Side-chain swaps in a nanobody against a helix-turn-helix protein

The target is a DNA-binding helix-turn-helix protein from Corynebacterium, possibly a single domain of it.

Target sequence: MLNIMGSRSRNDVGAFGKIVAEILNDARLNHNVSQLQLQESTGISQSQLSKQLRGIRAINLDELEAICATLSISVKEVLILAEAKLDATRKA

Starting nanobody sequence: QVQLVESGGGSVQAGGSLRLSCAASGYTGGIVVMGWFRQAPGKEREGVAALAIDLGIAYYADSVKGRFTVSLDNAKNTVYLQMNSLKPEDTALYYCAAADRYSYDLLDPDAYDYWGQGTQVTVSA

Predicted starting complex, target first:
């Protein structure tokens, strides 16, 4: 039964993922880190990072941790802020 | 309890610069955001800039983007607001604020529990 709906829309980034992407890109810009520098530290190609940080391509947990480590920010704090933003959106 | 003390206000001609400081003291361990607000006579208090401290993300009102910069000195528990290219419209009483939680809009004064006394900024034409 887990596979019944697995063939459709799995690549779409949901509201939470888009909020996380926005927070990561805001942090990157505030730290003056280029996507090329992120590529060098994380091993994620610049093409993929561009899509991920725009909220077009999903960010998996290991990629999230690598990006946060490069930016010297906490994964926990990113997720807490993302939850606050998501909750406000649902109440609106 | 957190105490916030602003300093650095004053009078300056249009085009000039000022740097405001907000020193935090007391128990600051739970503070995750600090913000700058302003209120001109007869107007509502409005958000100017905010800093998500651990994330290092700054937020600015559209009216000050490119002119104002918020920063933090963790060693001194002090937040700064560097105000460049000042305009008469920037004349207001400027407040520092802090919160121990995030909110959707970090420029909303209702997001903040701790407030300073304010420091006056006056920009003459």
């Amino acid at each position: 039964m887990l596979n019944i709906m697995g063939s459709r829309s799995r690549n779409d980034v949901g509201a939470f993922g888009k909020i996380v992407a926005e927070i990561l890109n805001d942090a990157r810009l505030n730290h003056n880190v280029s996507q090329l520098q992120l590529q060098e530290s994380t091993g994620i190609s610049q093409s993929q990072l561009s899509k991920q940080l725009r909220g077009i391509r999903a960010i998996n947990l290991d990629e999230l941790e690598a990006i946060c480590a490069t930016l010297s920010i906490s994964v926990k704090e990113v997720l807490i802020l993302a939850e606050a933003k998501l909750d406000a959106t649902r109440k609106a | 309890q957190v105490q916030l003390v602003e300093s650095g206000g004053g009078s300056v001609q249009a085009g000039g610069s000022l740097r405001l400081s907000c020193a935090a003291s007391g128990y600051t361990g739970g503070i995750v955001v600090m913000g700058w607000f302003r209120q001109a006579p007869g107007k509502e208090r409005e958000g100017v800039a905010a800093l998500a401290i651990d994330l290092g993300i700054a937020y600015y009102a559209d009216s000050v983007k490119g002119r104002f910069t918020v920063s933090l000195d963790n060693a001194k528990n002090t937040v700064y607001l560097q105000m460049n290219s000042l305009k008469p419209e920037d004349t207001a009483l400027y407040y520092c604020a802090a919160a121990d939680r995030y909110s959707y809009d970090l420029l909303d004064p209702d997001a903040y529990d701790y407030w300073g006394q304010g420091t006056q900024v006056t920009v003459s034409a």

The site spans two helical stretches of the target, I23 to H31 and E77 to T89, along with the loop residue I73. Numbering runs sequentially along each chain and follows no antibody scheme. All structures and binding outcomes here are computed, and no experiment supports them. Each trial makes one or more swaps in the parent sequence, the best design up to that point, within the binder's loops CDR1, CDR2 and CDR3.

1. Problem: Would the G30->S variant be preferred over the parent sequence for engaging the target? Solution: No, predicted binding is about the same, and the swap is not kept. Neither glycine nor serine at this CDR1 position makes lasting contact with the target. Elsewhere, binder D54 comes to rest against target E77, with no evident benefit.

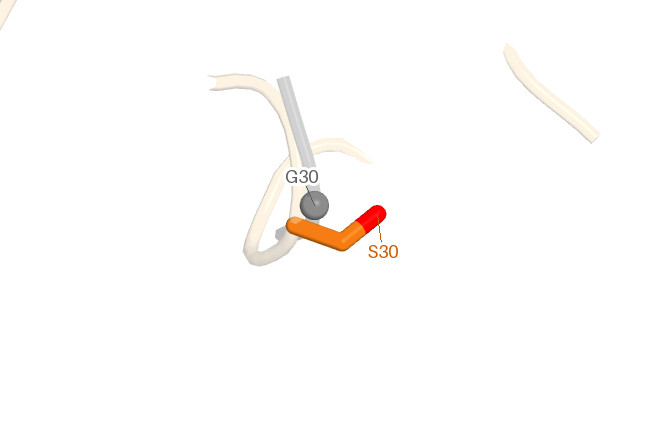
G30->S, with the old side chain gray and the new one orange; target residues, blue in these close-ups, are too distant to appear here. Here and below, any dashes link polar atoms that lie close in one sampled model; only those that persist from model to model count as bonds in the text.

2. Problem: Is binding lower or higher after Y102->N? Solution: Far lower, by prediction, so tyrosine stays. In CDR3, Y102 hydrogen-bonds to target E77 and lies against target I80 and L81. With asparagine, the binder cannot be placed reliably. The short amide probably cannot cover the nonpolar surface that the ring does.

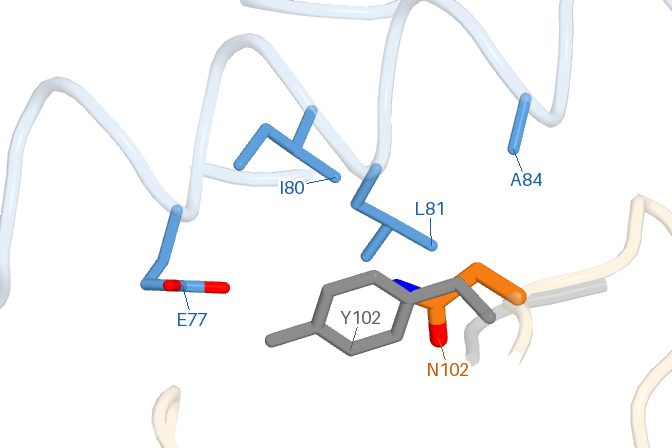
Y102->N beside target E77, I80, L81 and A84.

3. Problem: With L55->H, does the binder become less sticky toward the target? Solution: Yes, it is predicted to be much less sticky, and the swap is dropped. L55 in CDR2 nestles among target I73, E77, V78 and L81, whereas the histidine variant has no dependable bound arrangement. A polar ring likely suits this mostly hydrophobic patch poorly.

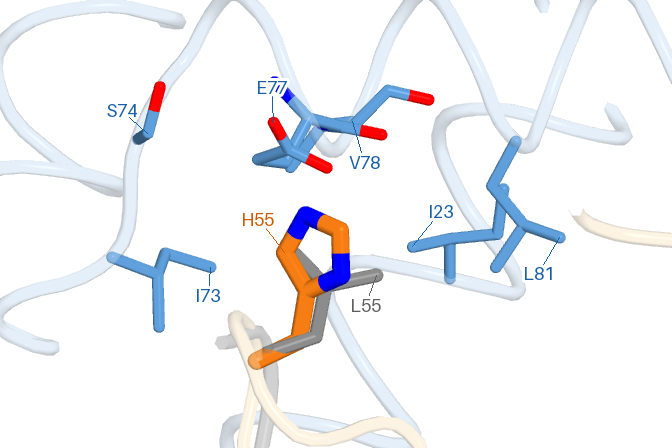
L55->H laid onto the parent's pose, with target I23, I73, S74, E77, V78 and L81.

4. Problem: Does Y102->Q leave binding unchanged? Solution: No, predicted binding falls sharply, and the parent sequence stands. Glutamine reaches farther than asparagine, yet no trustworthy complex emerges. It presumably lacks the broad face that tyrosine presents to target I80 and L81.

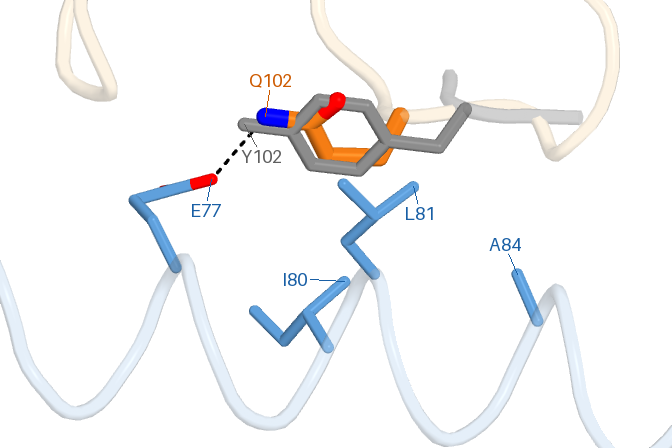
Y102->Q with target E77, I80, L81 and A84.

5. Problem: Would G56->N be preferred over the parent sequence? Solution: No, the parent sequence is predicted to bind better and is retained. G56 in CDR2 only grazes target N30 and H31, and asparagine leaves the binder's placement uncertain. The loop may need glycine's small size or backbone freedom.

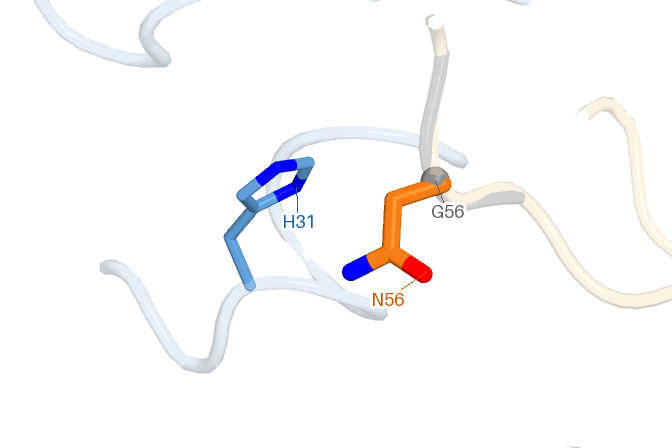
G56->N near target H31.

6. Problem: Is binding lower or higher after G56->D? Solution: Lower in the prediction, so glycine remains. Its light touch on target N30 and H31 again gives way to an unresolved binding geometry. Since neutral asparagine also loses ground, the loss of glycine is a likelier cause than the added charge.

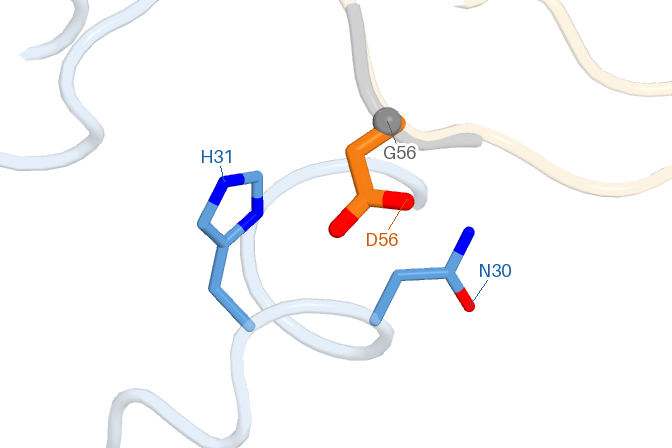
G56->D near target N30 and H31.

7. Problem: With A52->L/D100->E/L106->P, does the binder become less sticky? Solution: No, it is predicted to become stickier, and all three swaps enter the parent sequence. In CDR2, L52 brushes target L81, where alanine makes no steady contact. CDR3 positions 100 and 106 have no lasting target contact before or after, while binder D54 settles against target E77. These small changes do not clearly explain the gain, and no single swap can take the credit.

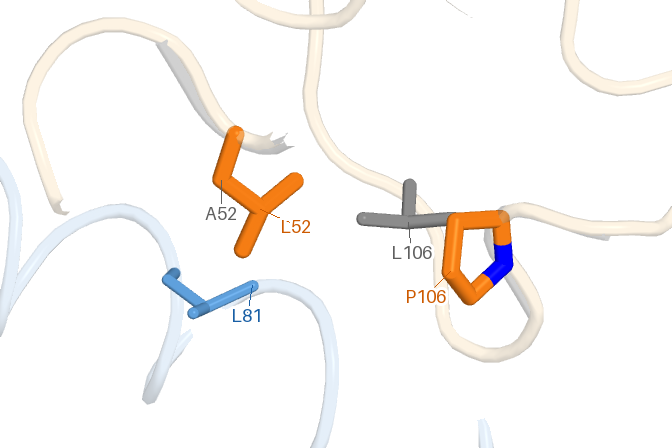
A52->L/L106->P with target L81.

8. Problem: Does V32->K leave binding unchanged? Solution: No, computed binding goes up, and K32 is carried forward. Valine in CDR1 hardly reaches target E77, but the longer, positive lysine forms a salt bridge with it. This charge pairing plausibly drives the gain, though binder L52 also sits more firmly against target L81.

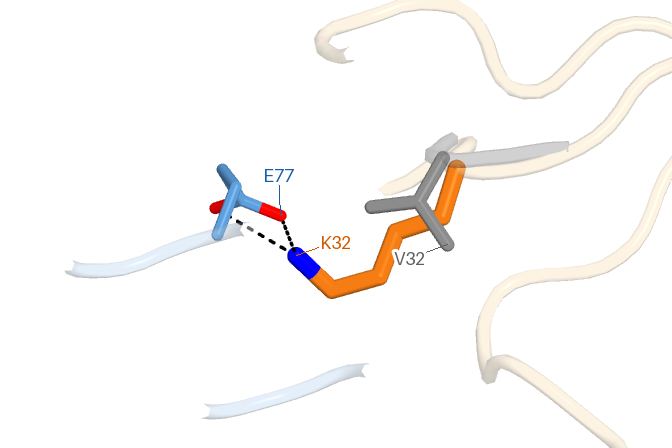
V32->K with target E77.

9. Problem: Would A58->T/Y102->R/Y104->H be preferred over the parent sequence? Solution: No, the parent sequence is expected to bind far better, and none of the swaps is kept. In the parent, A58 in CDR2 makes a backbone hydrogen bond to target N30. In CDR3, Y102 engages target E77, I80 and L81, and Y104 leans on target K85 and A88. The variant has no credible bound position, and this trial cannot divide the blame.

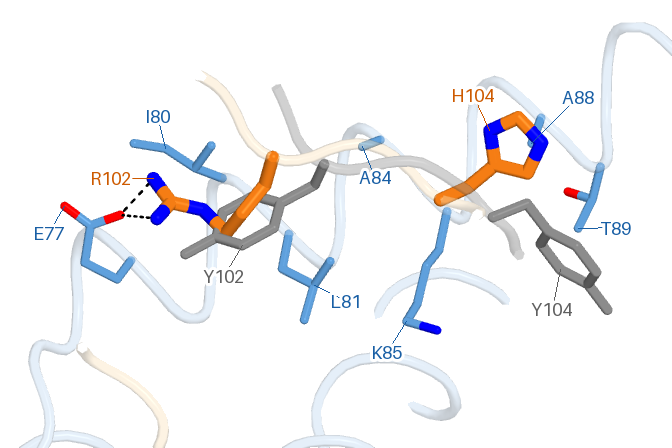
Y102->R/Y104->H with target E77, I80, L81, A84, K85, A88 and T89.

10. Problem: Is binding lower or higher after Y102->R alone? Solution: Predicted binding is far lower, so Y102 stays. Arginine could in principle pair with target E77, but no reliable complex forms, perhaps because a charged group poorly replaces the ring against target I80 and L81. This swap could account for the loss in trial 9, leaving the other two swaps there unjudged.

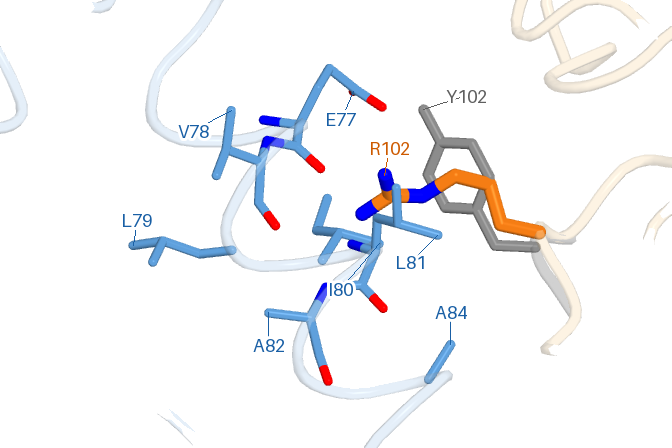
Y102->R superimposed on the parent's pose, with target residues including E77, I80, L81 and A84.

11. Problem: Does Y59->K make the binder less sticky toward the target? Solution: No, it is modelled as about equally sticky, and the parent sequence is unchanged. Y59 in CDR2 skims target D26 and K85. Lysine makes a salt bridge with D26, and binder Y104 gains a backbone hydrogen bond to K85. The cost of taking water away from the charges may offset these new bonds.

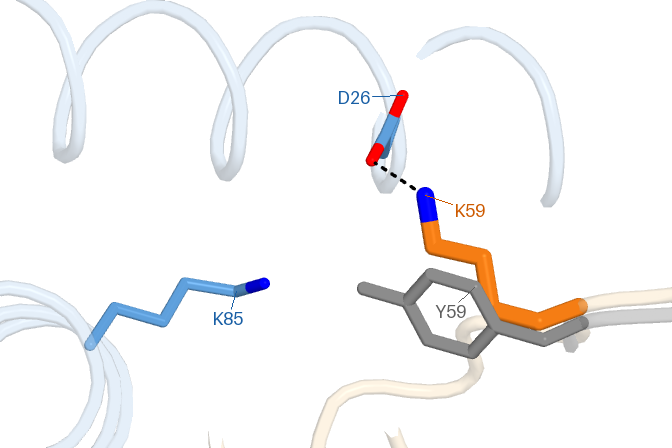
Y59->K with target D26 and K85.

12. Problem: Does D54->K leave binding unchanged? Solution: No, predicted binding rises, and K54 joins the parent sequence. D54 in CDR2 holds a negative charge against the likewise negative target E77. Lysine still rests on E77, without a modelled salt bridge, so the gain probably comes from replacing repulsion with a favorable nearby charge.

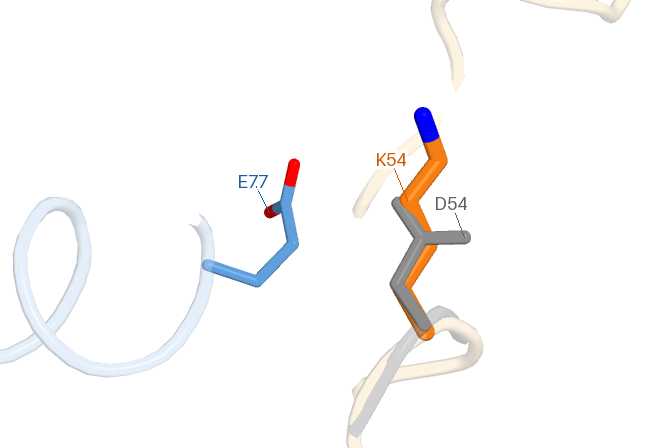
D54->K beside target E77.

13. Problem: Would L52->A be preferred over the parent sequence? Solution: No, neither is predicted to bind appreciably better, so L52 remains. Restoring alanine removes this position's contact with target L81, which appears dispensable in the present sequence. That cautions against crediting leucine alone for trial 7.

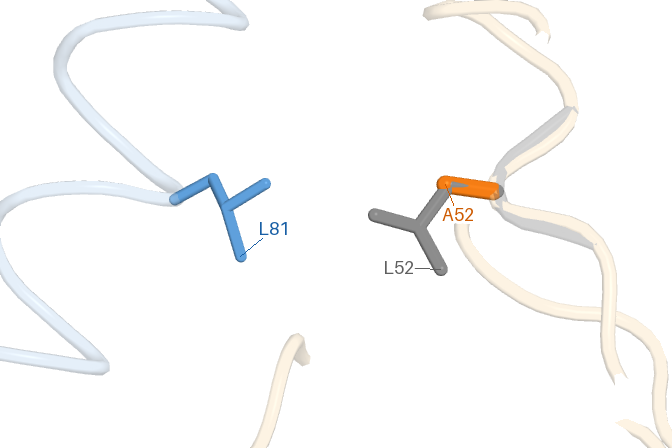
L52->A beside target L81.

14. Problem: Is binding lower or higher after G56->A/I57->V/Y59->F? Solution: Much lower, as computed, and these CDR2 swaps are discarded. A56 presses on target H31, which glycine only grazes. V57 keeps isoleucine's contacts with target D26 and A27 and adds N30. F59 still skims target D26 but no longer K85, and binder L55 gains a backbone hydrogen bond to target H31. The contacts do not explain the drop. Losing glycine would fit trials 5 and 6, but that swap is not isolated here.

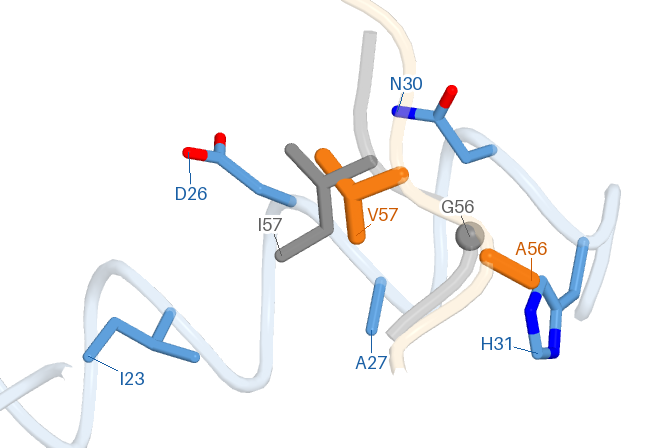
G56->A/I57->V with target I23, D26, A27, N30 and H31.

15. Problem: With L55->Y, does the binder become less sticky? Solution: Yes, far less sticky by prediction, so leucine is retained. Its fit among target I73, E77, V78 and L81 gives way to an ill-defined complex. Tyrosine offers nonpolar surface, but may be too bulky and rigid for this spot.

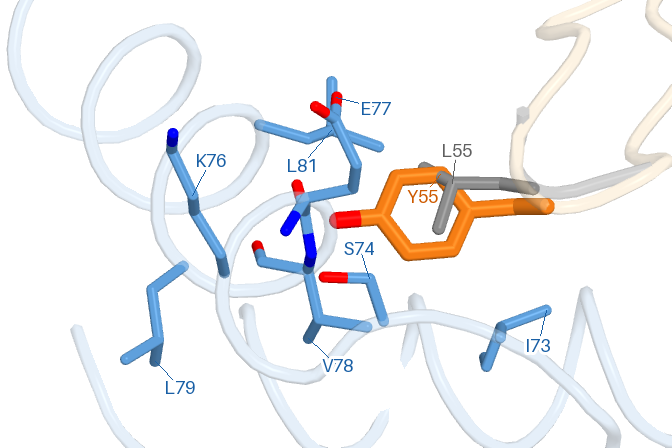
L55->Y laid onto the parent's pose, with target residues including I73, E77, V78 and L81.

16. Problem: Does L55->N leave binding unchanged? Solution: No, expected binding drops steeply, and the swap is rejected. Asparagine is close to leucine in size, yet the binder finds no convincing position on the target. Taken with histidine and tyrosine, this suggests that target I73, V78 and L81 favor both leucine's shape and its hydrophobicity.

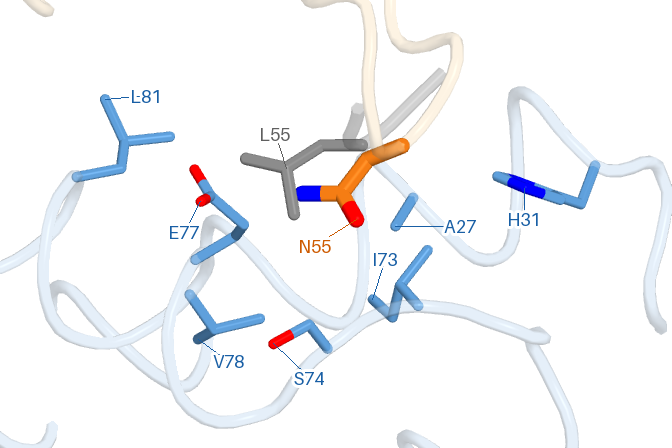
L55->N superimposed on the parent's pose, with target A27, H31, I73, S74, E77, V78 and L81.

17. Problem: Would Y102->Q, made in the current parent sequence, be preferred for engaging the target? Solution: No, the parent sequence is predicted to bind far better and stays. This time glutamine can be placed, and it preserves the hydrogen bond to target E77 and the contact with target L81. It loses target I80, however, and binder L52 loses its packing against L81. The hydrogen bond apparently cannot stand in for the ring's wider coverage.

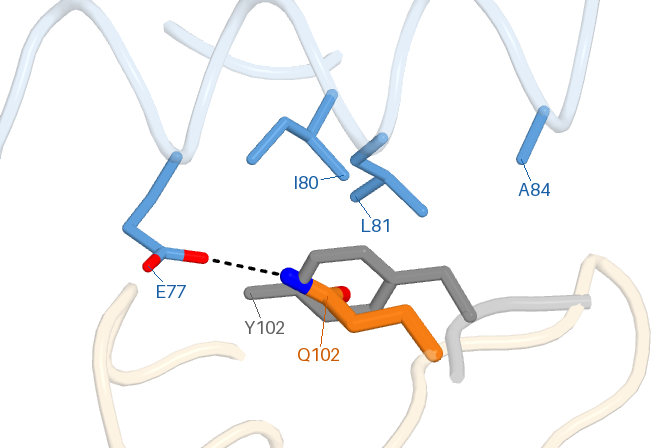
Y102->Q beside target E77, I80, L81 and A84.

The best design overall comes from trial 12 and carries V32->K/A52->L/D54->K/D100->E/L106->P. It is predicted to bind far better than the starting nanobody, with moderate certainty in the modelled interface.

Final sequence: QVQLVESGGGSVQAGGSLRLSCAASGYTGGIKVMGWFRQAPGKEREGVAALLIKLGIAYYADSVKGRFTVSLDNAKNTVYLQMNSLKPEDTALYYCAAAERYSYDPLDPDAYDYWGQGTQVTVSA

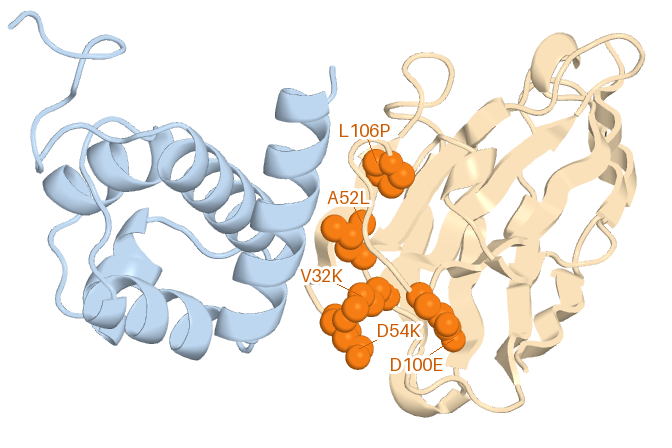
The final complex, with the target pale blue, the binder pale orange and the side chains that differ from the start as orange spheres.

The predictions favor a binder anchored by leucine at 55, against target I73, E77, V78 and L81, and tyrosine at 102, covering target I80 and L81 while hydrogen-bonding to E77. They also favor positive side chains near target E77, supplied by binder K32 and K54. Binder I57 and A58 meet the target helix bearing D26, A27 and N30, and binder Y104 rests on target K85, A88 and T89, though none of these three is tested alone. Binder positions 30, 52 and 59 tolerate the single swaps tried.

The predictions argue against polar or bulky aromatic replacements for binder L55, amides or arginine in place of Y102, an acidic side chain at 54, and giving up G56. For this target they favor well-fitted nonpolar anchors with complementary charge around its E77, and an added contact elsewhere need not help.